# Substitutions in a minibinder against a Pseudomonas antitoxin

The target is the antitoxin Xre-like helix-turn-helix domain-containing protein from Pseudomonas aeruginosa.

Target sequence: MSALIKERPSADAVLAKAVLAAREQLGLTQLELAGIVGVDRSAISRWKTQGLRVDSKTGELALLLVRVYRALYALFGGPDQCLDRRQQLHFVG

Starting binder sequence: SERDRRQIRFLFNLVKILYPIVRLIYKIQGDKEGLEKLDKKFEKIQKEVESGEVSPDKIVEFLKELLDLADVNVSPEDREKFAKLLKKNQ

Backbone model:
Amino acid sequence: MSALIKERPSADAVLAKAVLAAREQLGLTQLELAGIVGVDRSAISRWKTQGLRVDSKTGELALLLVRVYRALYALFGGPDQCLDRRQQLHFVG
Amino acid sequence: SERDRRQIRFLFNLVKILYPIVRLIYKIQGDKEGLEKLDKKFEKIQKEVESGEVSPDKIVEFLKELLDLADVNVSPEDREKFAKLLKKNQ
Repeated sequence: MSALIKERPSADAVLAKAVLAAREQLGLTQLELAGIVGVDRSAISRWKTQGLRVDSKTGELALLLVRVYRALYALFGGPDQCLDRRQQLHFVG
Repeated sequence: SERDRRQIRFLFNLVKILYPIVRLIYKIQGDKEGLEKLDKKFEKIQKEVESGEVSPDKIVEFLKELLDLADVNVSPEDREKFAKLLKKNQ
């Protein structure tokens, strides 16, 4: 089939990478991240390979954390990295 | 449950980070009505957190409101002024 079409990362994979980047930048432990999104720490380790479902309660909370990070970054870190997010974040886009 | 209480605490910490930001946005814009409504809602949720009478979902809804206000109401000019007030003058 279309082996020549470049595969885009899924929204689930993008969210997983985004929330893990937000954790790093906000200085949160895995325990704190787990508490925010309502999962066990072991679930977080699986996000890198399995993604994080965008249409789940956990995904909604992860996205909120990403939005918190972006709001803080816009105010304290400079104006631009969030605006070019598909190329500037730790996403494969 | 204990998991819910932990989640409530962590989610409310995020609210406590964003709340003063949105307050400053309203103050810079001169929106006294918005500021008053924001303060009343924060005080109510804070009391509910302290008494253990709040769900995580209620805190999430307030967090969404704060983020929507921050996203919509932060101009580039306001953003620069705001960063100076919060980051460099503490």

Every structure and binding outcome described here is computed rather than measured.

## Round 1

The binder changes leucine 14 to alanine, arginine 79 to glutamate and alanine 83 to glutamate. Leu14, in helix 1, rests on target Ile36 and Leu65. In helix 4, Arg79 meets target Ala74 and Ala83 grazes target Leu75.

The variant is predicted to be a poorer binder than the start, which remains the best design so far. The binder shifts, Ala14 meets target Val68, and neither glutamate holds a contact. Lost hydrophobic bulk may contribute, though no substitution is isolated.

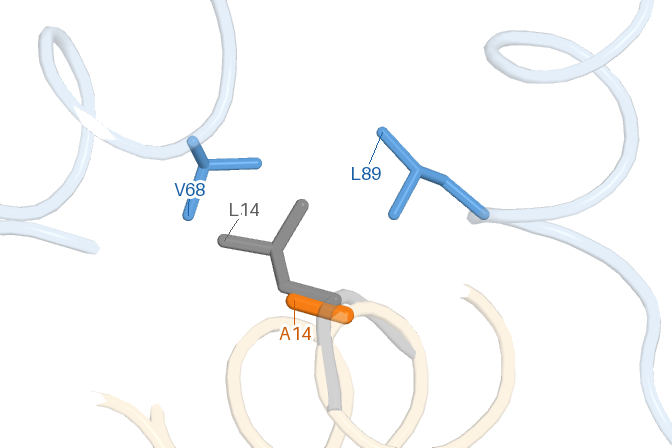
Leucine 14 to alanine near target Val68 and Leu89, with the old side chain overlaid in gray, the new one orange and target residues blue. Throughout, dashed lines are the polar contacts of just the one model drawn; the discussion ignores those that don't recur across predictions.

## Round 2

The substitutions are aspartate 71 to asparagine and leucine 86 to lysine. Asp71, in helix 3, forms a salt bridge with target Arg67, and Leu86, in helix 4, lies against target Phe76.

The modeled complex suggests little change in binding, and the pair is not kept. Neither new residue engages the target, so both old contacts appear dispensable here.

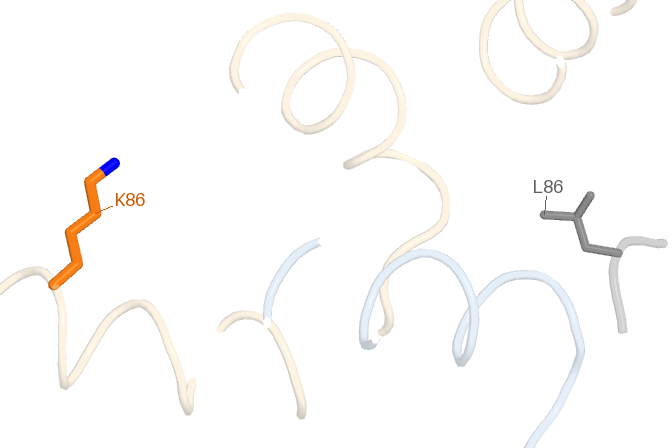
Leucine 86 to lysine, with no target residue near enough to draw.

## Round 3

This round changes leucine 11 to isoleucine, leucine 67 to aspartate and lysine 87 to isoleucine. Leu11 brushes target Ile36, Leu67 in helix 3 sits against target Arg67 and Val68, and Lys87 has no lasting contact.

In prediction, the variant greatly underperforms the best design so far, and no reliable complex emerges. A plausible cause is the cost of stripping water from aspartate to bury it beside target Val68.

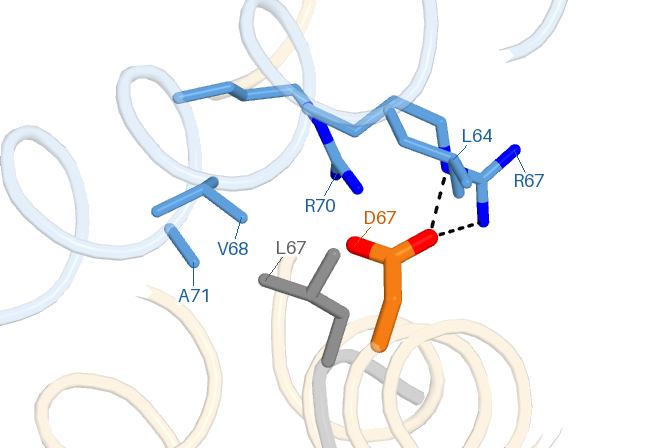
Leucine 67 to aspartate among target Leu64, Arg67, Val68 and Ala71.

## Round 4

Leucine 14 to threonine accompanies lysine 64 to asparagine. Leu14 contacts target Ile36 and Leu65, while Lys64, in helix 3, lies along target Leu64 and pairs with target Glu60.

The variant is expected to be a much weaker binder and cannot be placed with confidence. Both rounds that shrink Leu14 fare badly, suggesting that it needs its bulk, although each includes other substitutions.

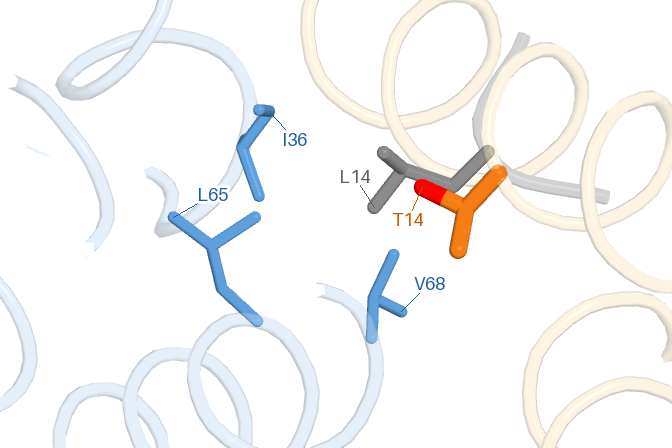
Leucine 14 to threonine, laid onto the earlier pose beside target Ile36, Leu65 and Val68.

## Round 5

The binder changes aspartate 68 to tryptophan and lysine 87 to tryptophan. Asp68, in helix 3, forms a salt bridge with target Arg67, whereas Lys87 has no steady partner.

With these substitutions, predicted binding weakens. Trp87 reaches target His90, but Trp68 holds no contact and binder Asp71 also loses its bridge to target Arg67. The added packing probably cannot repay the loss of both charge pairs.

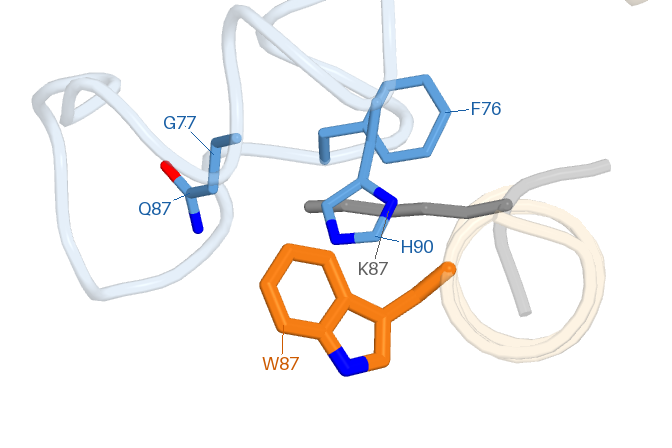
Lysine 87 to tryptophan near target Phe76, Gln87 and His90.

## Round 6

The only substitution is leucine 67 to phenylalanine, at the position resting on target Arg67 and Val68.

The binder's computed hold is far weaker, leaving no trustworthy contacts to inspect. Since phenylalanine is also nonpolar, shape is the likely issue: a broad, rigid ring may not fit where leucine does.

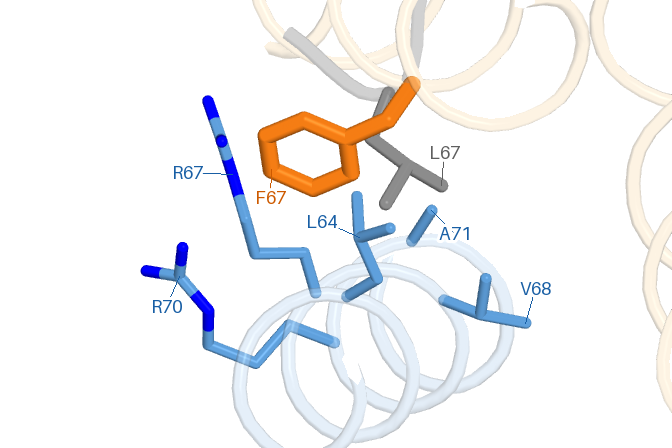
Leucine 67 to phenylalanine among target Leu64, Arg67, Val68 and Ala71.

## Round 7

Phenylalanine 10 to aspartate comes with phenylalanine 82 to glutamate. Phe10, in helix 1, covers target Glu32, Gly35 and Ile36, and Phe82, in helix 4, meets target Leu75.

The variant behaves in prediction like the best design so far and is not kept. The binder shifts, with Asp10 still against target Gly35 and Ile36 and Glu82 disengaged. Neither ring seems essential, perhaps because binder Leu14 gains a contact with target Val68.

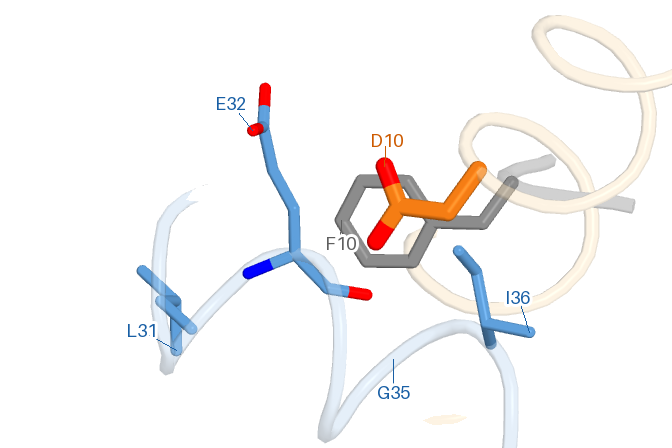
Phenylalanine 10 to aspartate beside target Leu31, Glu32, Gly35 and Ile36.

## Round 8

This round changes glutamine 7 to serine, aspartate 57 to tyrosine and leucine 67 to glutamate. Gln7 hydrogen-bonds to the backbone of target Ile36, Asp57 pairs with target Lys57, and Leu67 meets target Arg67 and Val68.

Modeling suggests much looser binding, with no dependable placement. Losing the polar contacts may matter, but Leu67 is the leading suspect because every variant replacing it fares this way.

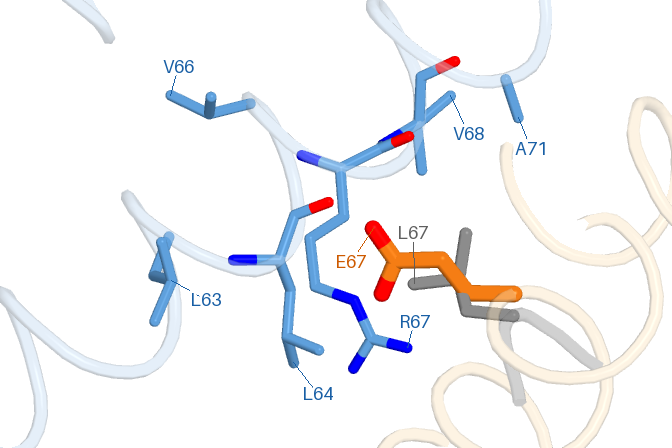
Leucine 67 to glutamate, laid onto the earlier pose near target Leu64, Arg67 and Val68.

## Round 9

Glutamate 43 to asparagine alters a helix 2 position with no regular target contact.

The variant is predicted to perform like the best design so far and is set aside. Asn43 also stays off the interface, which probably explains the indifference.

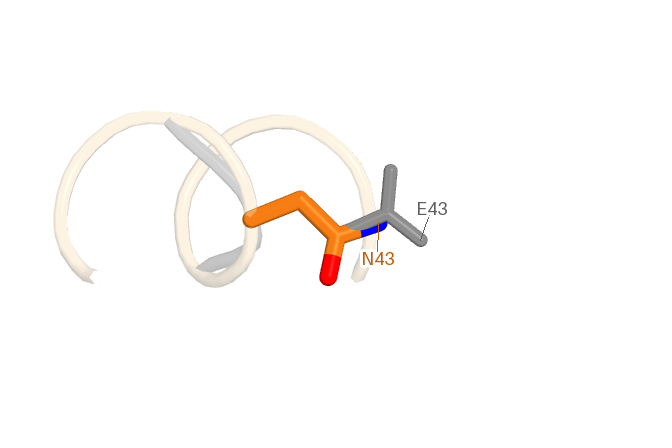
Glutamate 43 to asparagine, with no target residue close enough to show.

## Round 10

Helix 3 changes valine 60 to alanine and aspartate 68 to alanine. Val60 touches target Leu64, and Asp68 pairs with target Arg67.

The variant is computed to be a far weaker binder, without a reliable pose. It trims a nonpolar side chain and removes a charge together, so this round cannot divide the blame.

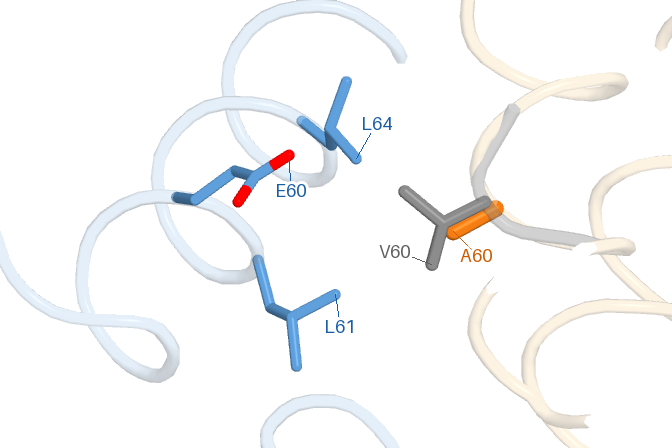
Valine 60 to alanine, laid onto the earlier pose near target Glu60, Leu61 and Leu64.

## Round 11

Phenylalanine 10 to leucine replaces the ring lying over target Glu32, Gly35 and Ile36.

With this substitution, predicted binding improves greatly, making this the best design so far. Leu10 keeps those contacts and adds target Phe91, while binder Arg6 settles against target Leu31. The smaller, branched side chain may let helix 1 seat more closely.

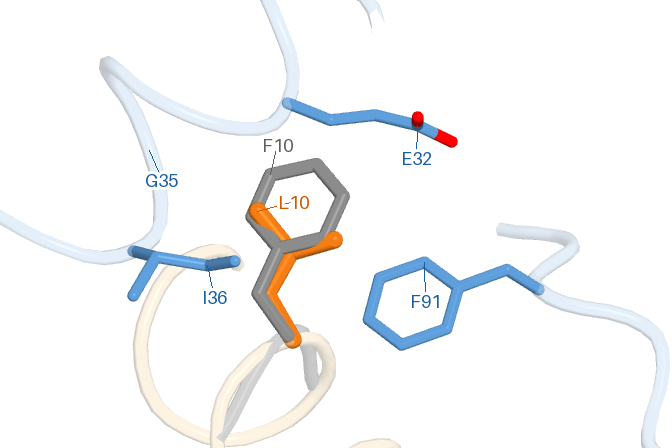
Phenylalanine 10 to leucine among target Glu32, Gly35, Ile36 and Phe91.

## Round 12

The Leu10 design now changes leucine 11 to threonine and aspartate 71 to glutamine. Leu11 grazes target Ile36, and Asp71 pairs with target Arg67.

The binder's predicted hold is much weaker. Gln71 hydrogen-bonds to target Arg67, but binder Arg6, Leu10 and Val60 lose target Leu31, Ile36 and Leu64, respectively. Round 2 tolerates an uncharged position 71, so polar Thr11 may be unsettling helix 1.

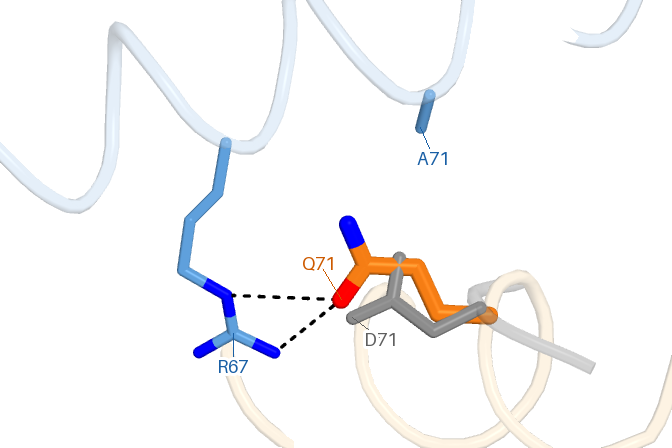
Aspartate 71 to glutamine beside target Arg67 and Ala71.

## Round 13

Isoleucine 21 to phenylalanine enlarges a helix 1 residue that touches target Leu75 and Phe76.

The variant behaves as an equivalent binder in prediction and is not kept. Phe21 additionally reaches target Leu72 and Arg85. This patch seems to have room for a ring without rewarding it.

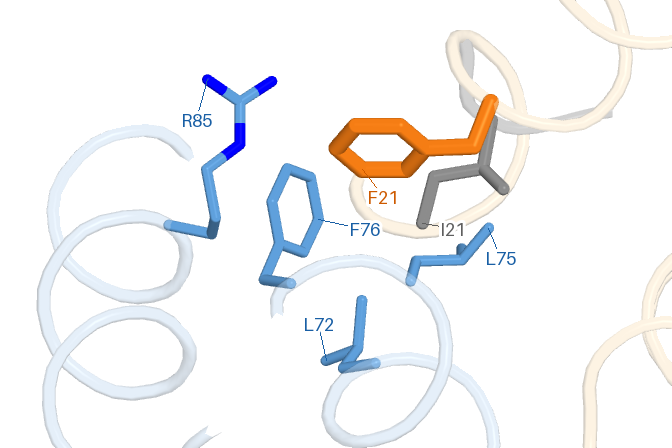
Isoleucine 21 to phenylalanine among target Leu72, Leu75, Phe76 and Arg85.

## Round 14

The substitutions are isoleucine 45 to valine, valine 60 to alanine and valine 74 to leucine. Ile45, in helix 2, is off the interface, Val60 meets target Leu64, and Val74, in a loop, skims target Leu75.

The modeled complex suggests tighter binding, and all three carry forward. Val45 stays clear, Ala60 brushes target Leu61 and Leu64, and Leu74 only grazes target Leu75, so the contacts do not explain the gain. Tolerance of Ala60 here points toward the loss of Asp68 as the trouble in round 10.

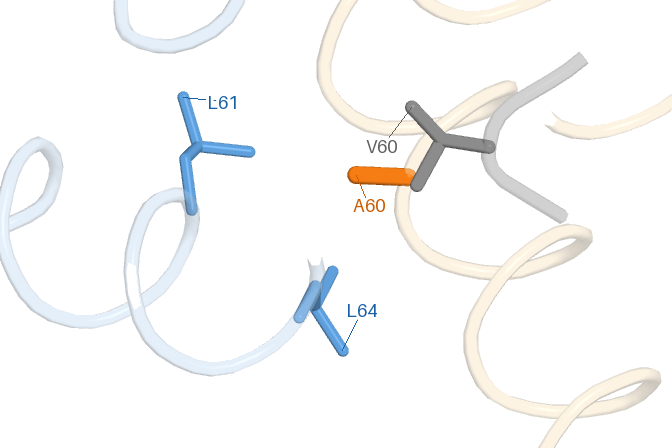
Valine 60 to alanine beside target Leu61 and Leu64.

## Round 15

Helix 1 changes arginine 6 to phenylalanine and leucine 11 to histidine. Arg6 rests on target Leu31 and hydrogen-bonds to its backbone, while Leu11 lightly touches target Ile36 and Leu61.

The variant is predicted to fall far short of the best design so far. Phe6 meets target Leu31 and Gly35. His11 presses against target Ile36 and Leu61, hydrogen-bonding to the former's backbone, and binder Leu14 loses target Ile36. The polar ring may be displacing useful hydrophobic packing.

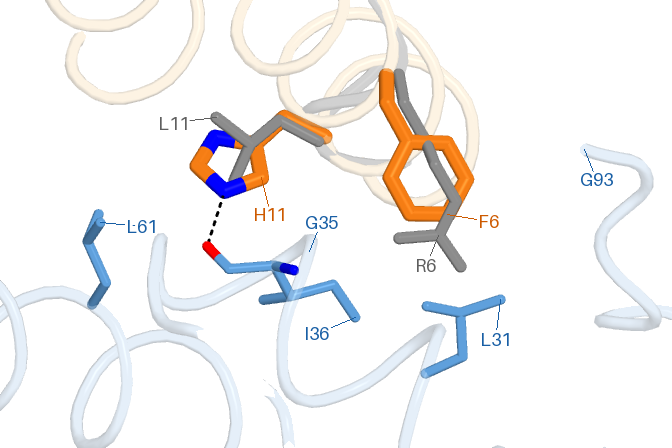
Arginine 6 to phenylalanine and leucine 11 to histidine near target Leu31, Gly35, Ile36 and Leu61.

## Round 16

Aspartate 68 to tryptophan comes with arginine 79 to tryptophan. Asp68 pairs with target Arg67, and Arg79 skims target Ala74 and Leu75.

The variant is expected to be a much weaker binder. Trp79 lies more fully on target Ala74 and Leu75, and binder Lys64 pairs with target Glu60, but Trp68 has no partner. Every variant lacking Asp68 suffers, suggesting that its salt bridge is hard to replace.

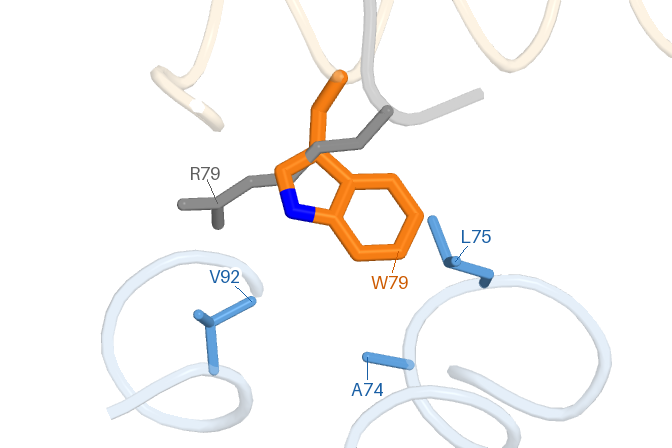
Arginine 79 to tryptophan near target Ala74, Leu75 and Val92.

## Round 17

This round combines arginine 6 to phenylalanine with isoleucine 21 to phenylalanine. Arg6 contacts target Leu31, including its backbone, and Ile21 meets target Leu75.

With these substitutions, predicted binding holds steady, and neither is kept. Phe6 covers target Leu31 and Gly35, and Phe21 covers target Leu75 and Phe76. Since Phe6 is tolerated, His11 becomes the likelier cause of the decline in round 15.

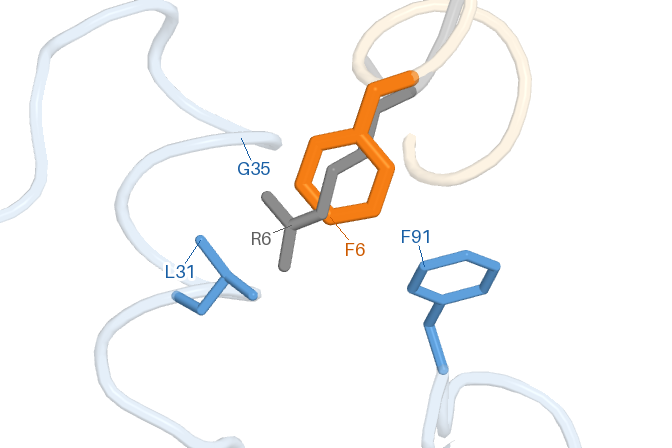
Arginine 6 to phenylalanine near target Leu31, Gly35 and Phe91.

## Round 18

The binder changes alanine 70 to isoleucine and leucine 86 to tyrosine. Ala70, in helix 3, has no stable contact, and Leu86 rests on target Phe76.

The binder's computed hold is stronger, and both substitutions carry forward. Ile70 just reaches target Ala71. Tyr86 keeps target Phe76 and adds packing and a hydrogen bond with target Arg85. A ring bearing a hydroxyl plausibly suits this mixed surface, though Ile70 may share the credit.

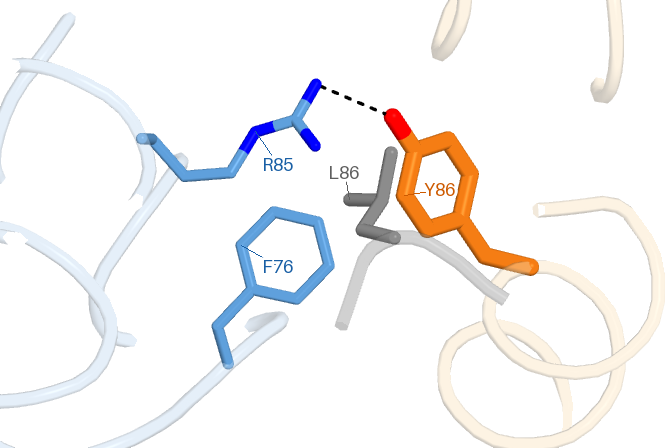
Leucine 86 to tyrosine beside target Phe76 and Arg85.

## Round 19

Isoleucine 21 to aspartate accompanies lysine 64 to isoleucine. Ile21 touches target Leu75 and Phe76, and Lys64 lies on target Leu64, near the like charge of target Arg67.

The variant behaves as a severely compromised binder in prediction and is dropped. Ile64 keeps target Leu64, and Asp21 forms a salt bridge with target Arg85 while remaining against target Leu75 and Phe76. Burying a charge there may cost more than the bridge returns, although Ile64 could also contribute.

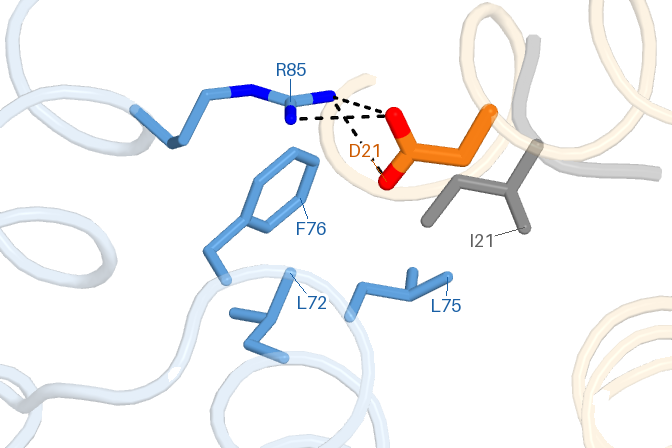
Isoleucine 21 to aspartate among target Leu72, Leu75, Phe76 and Arg85.

## The final design and what the target wants

The best design overall comes from round 18 and is predicted to bind far better than the start. It carries Leu10, Val45, Ala60, Ile70, Leu74 and Tyr86.

Final sequence: SERDRRQIRLLFNLVKILYPIVRLIYKIQGDKEGLEKLDKKFEKVQKEVESGEVSPDKIAEFLKELLDLIDVNLSPEDREKFAKLYKKNQ

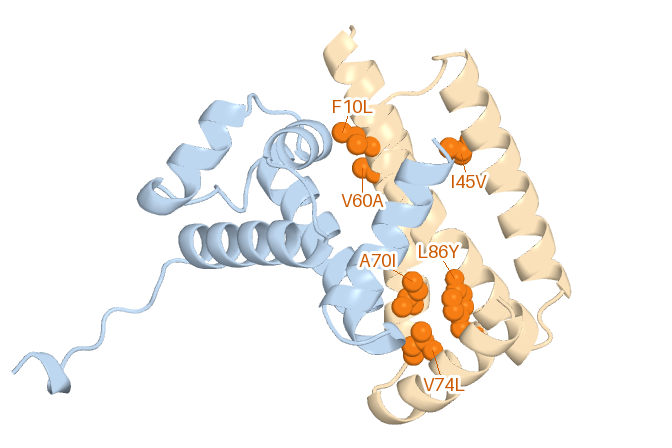
The final complex, with the target pale blue, the binder pale orange and side chains that differ from the start as orange spheres.

The predictions favor a hydrophobic face built from well-fitted leucines. The clearest cases are binder Leu10, over target Gly35 and Ile36, and binder Leu67, against target Leu64, Arg67 and Val68. At both positions, leucine does far better than phenylalanine. Combined substitutions also support keeping binder Leu11 and Leu14 near target Ile36, and a nonpolar residue 21 against target Leu75 and Phe76.

Around that face, the predictions favor binder Asp68 paired with target Arg67, while the charge at binder position 71 seems more negotiable. They also favor binder Tyr86 against target Phe76 and Arg85, at least alongside binder Ile70. They argue against acids at binder positions 21 and 67, polar residues at 11, smaller residues at 14, and giving up the Asp68 salt bridge in exchange for tryptophan packing elsewhere.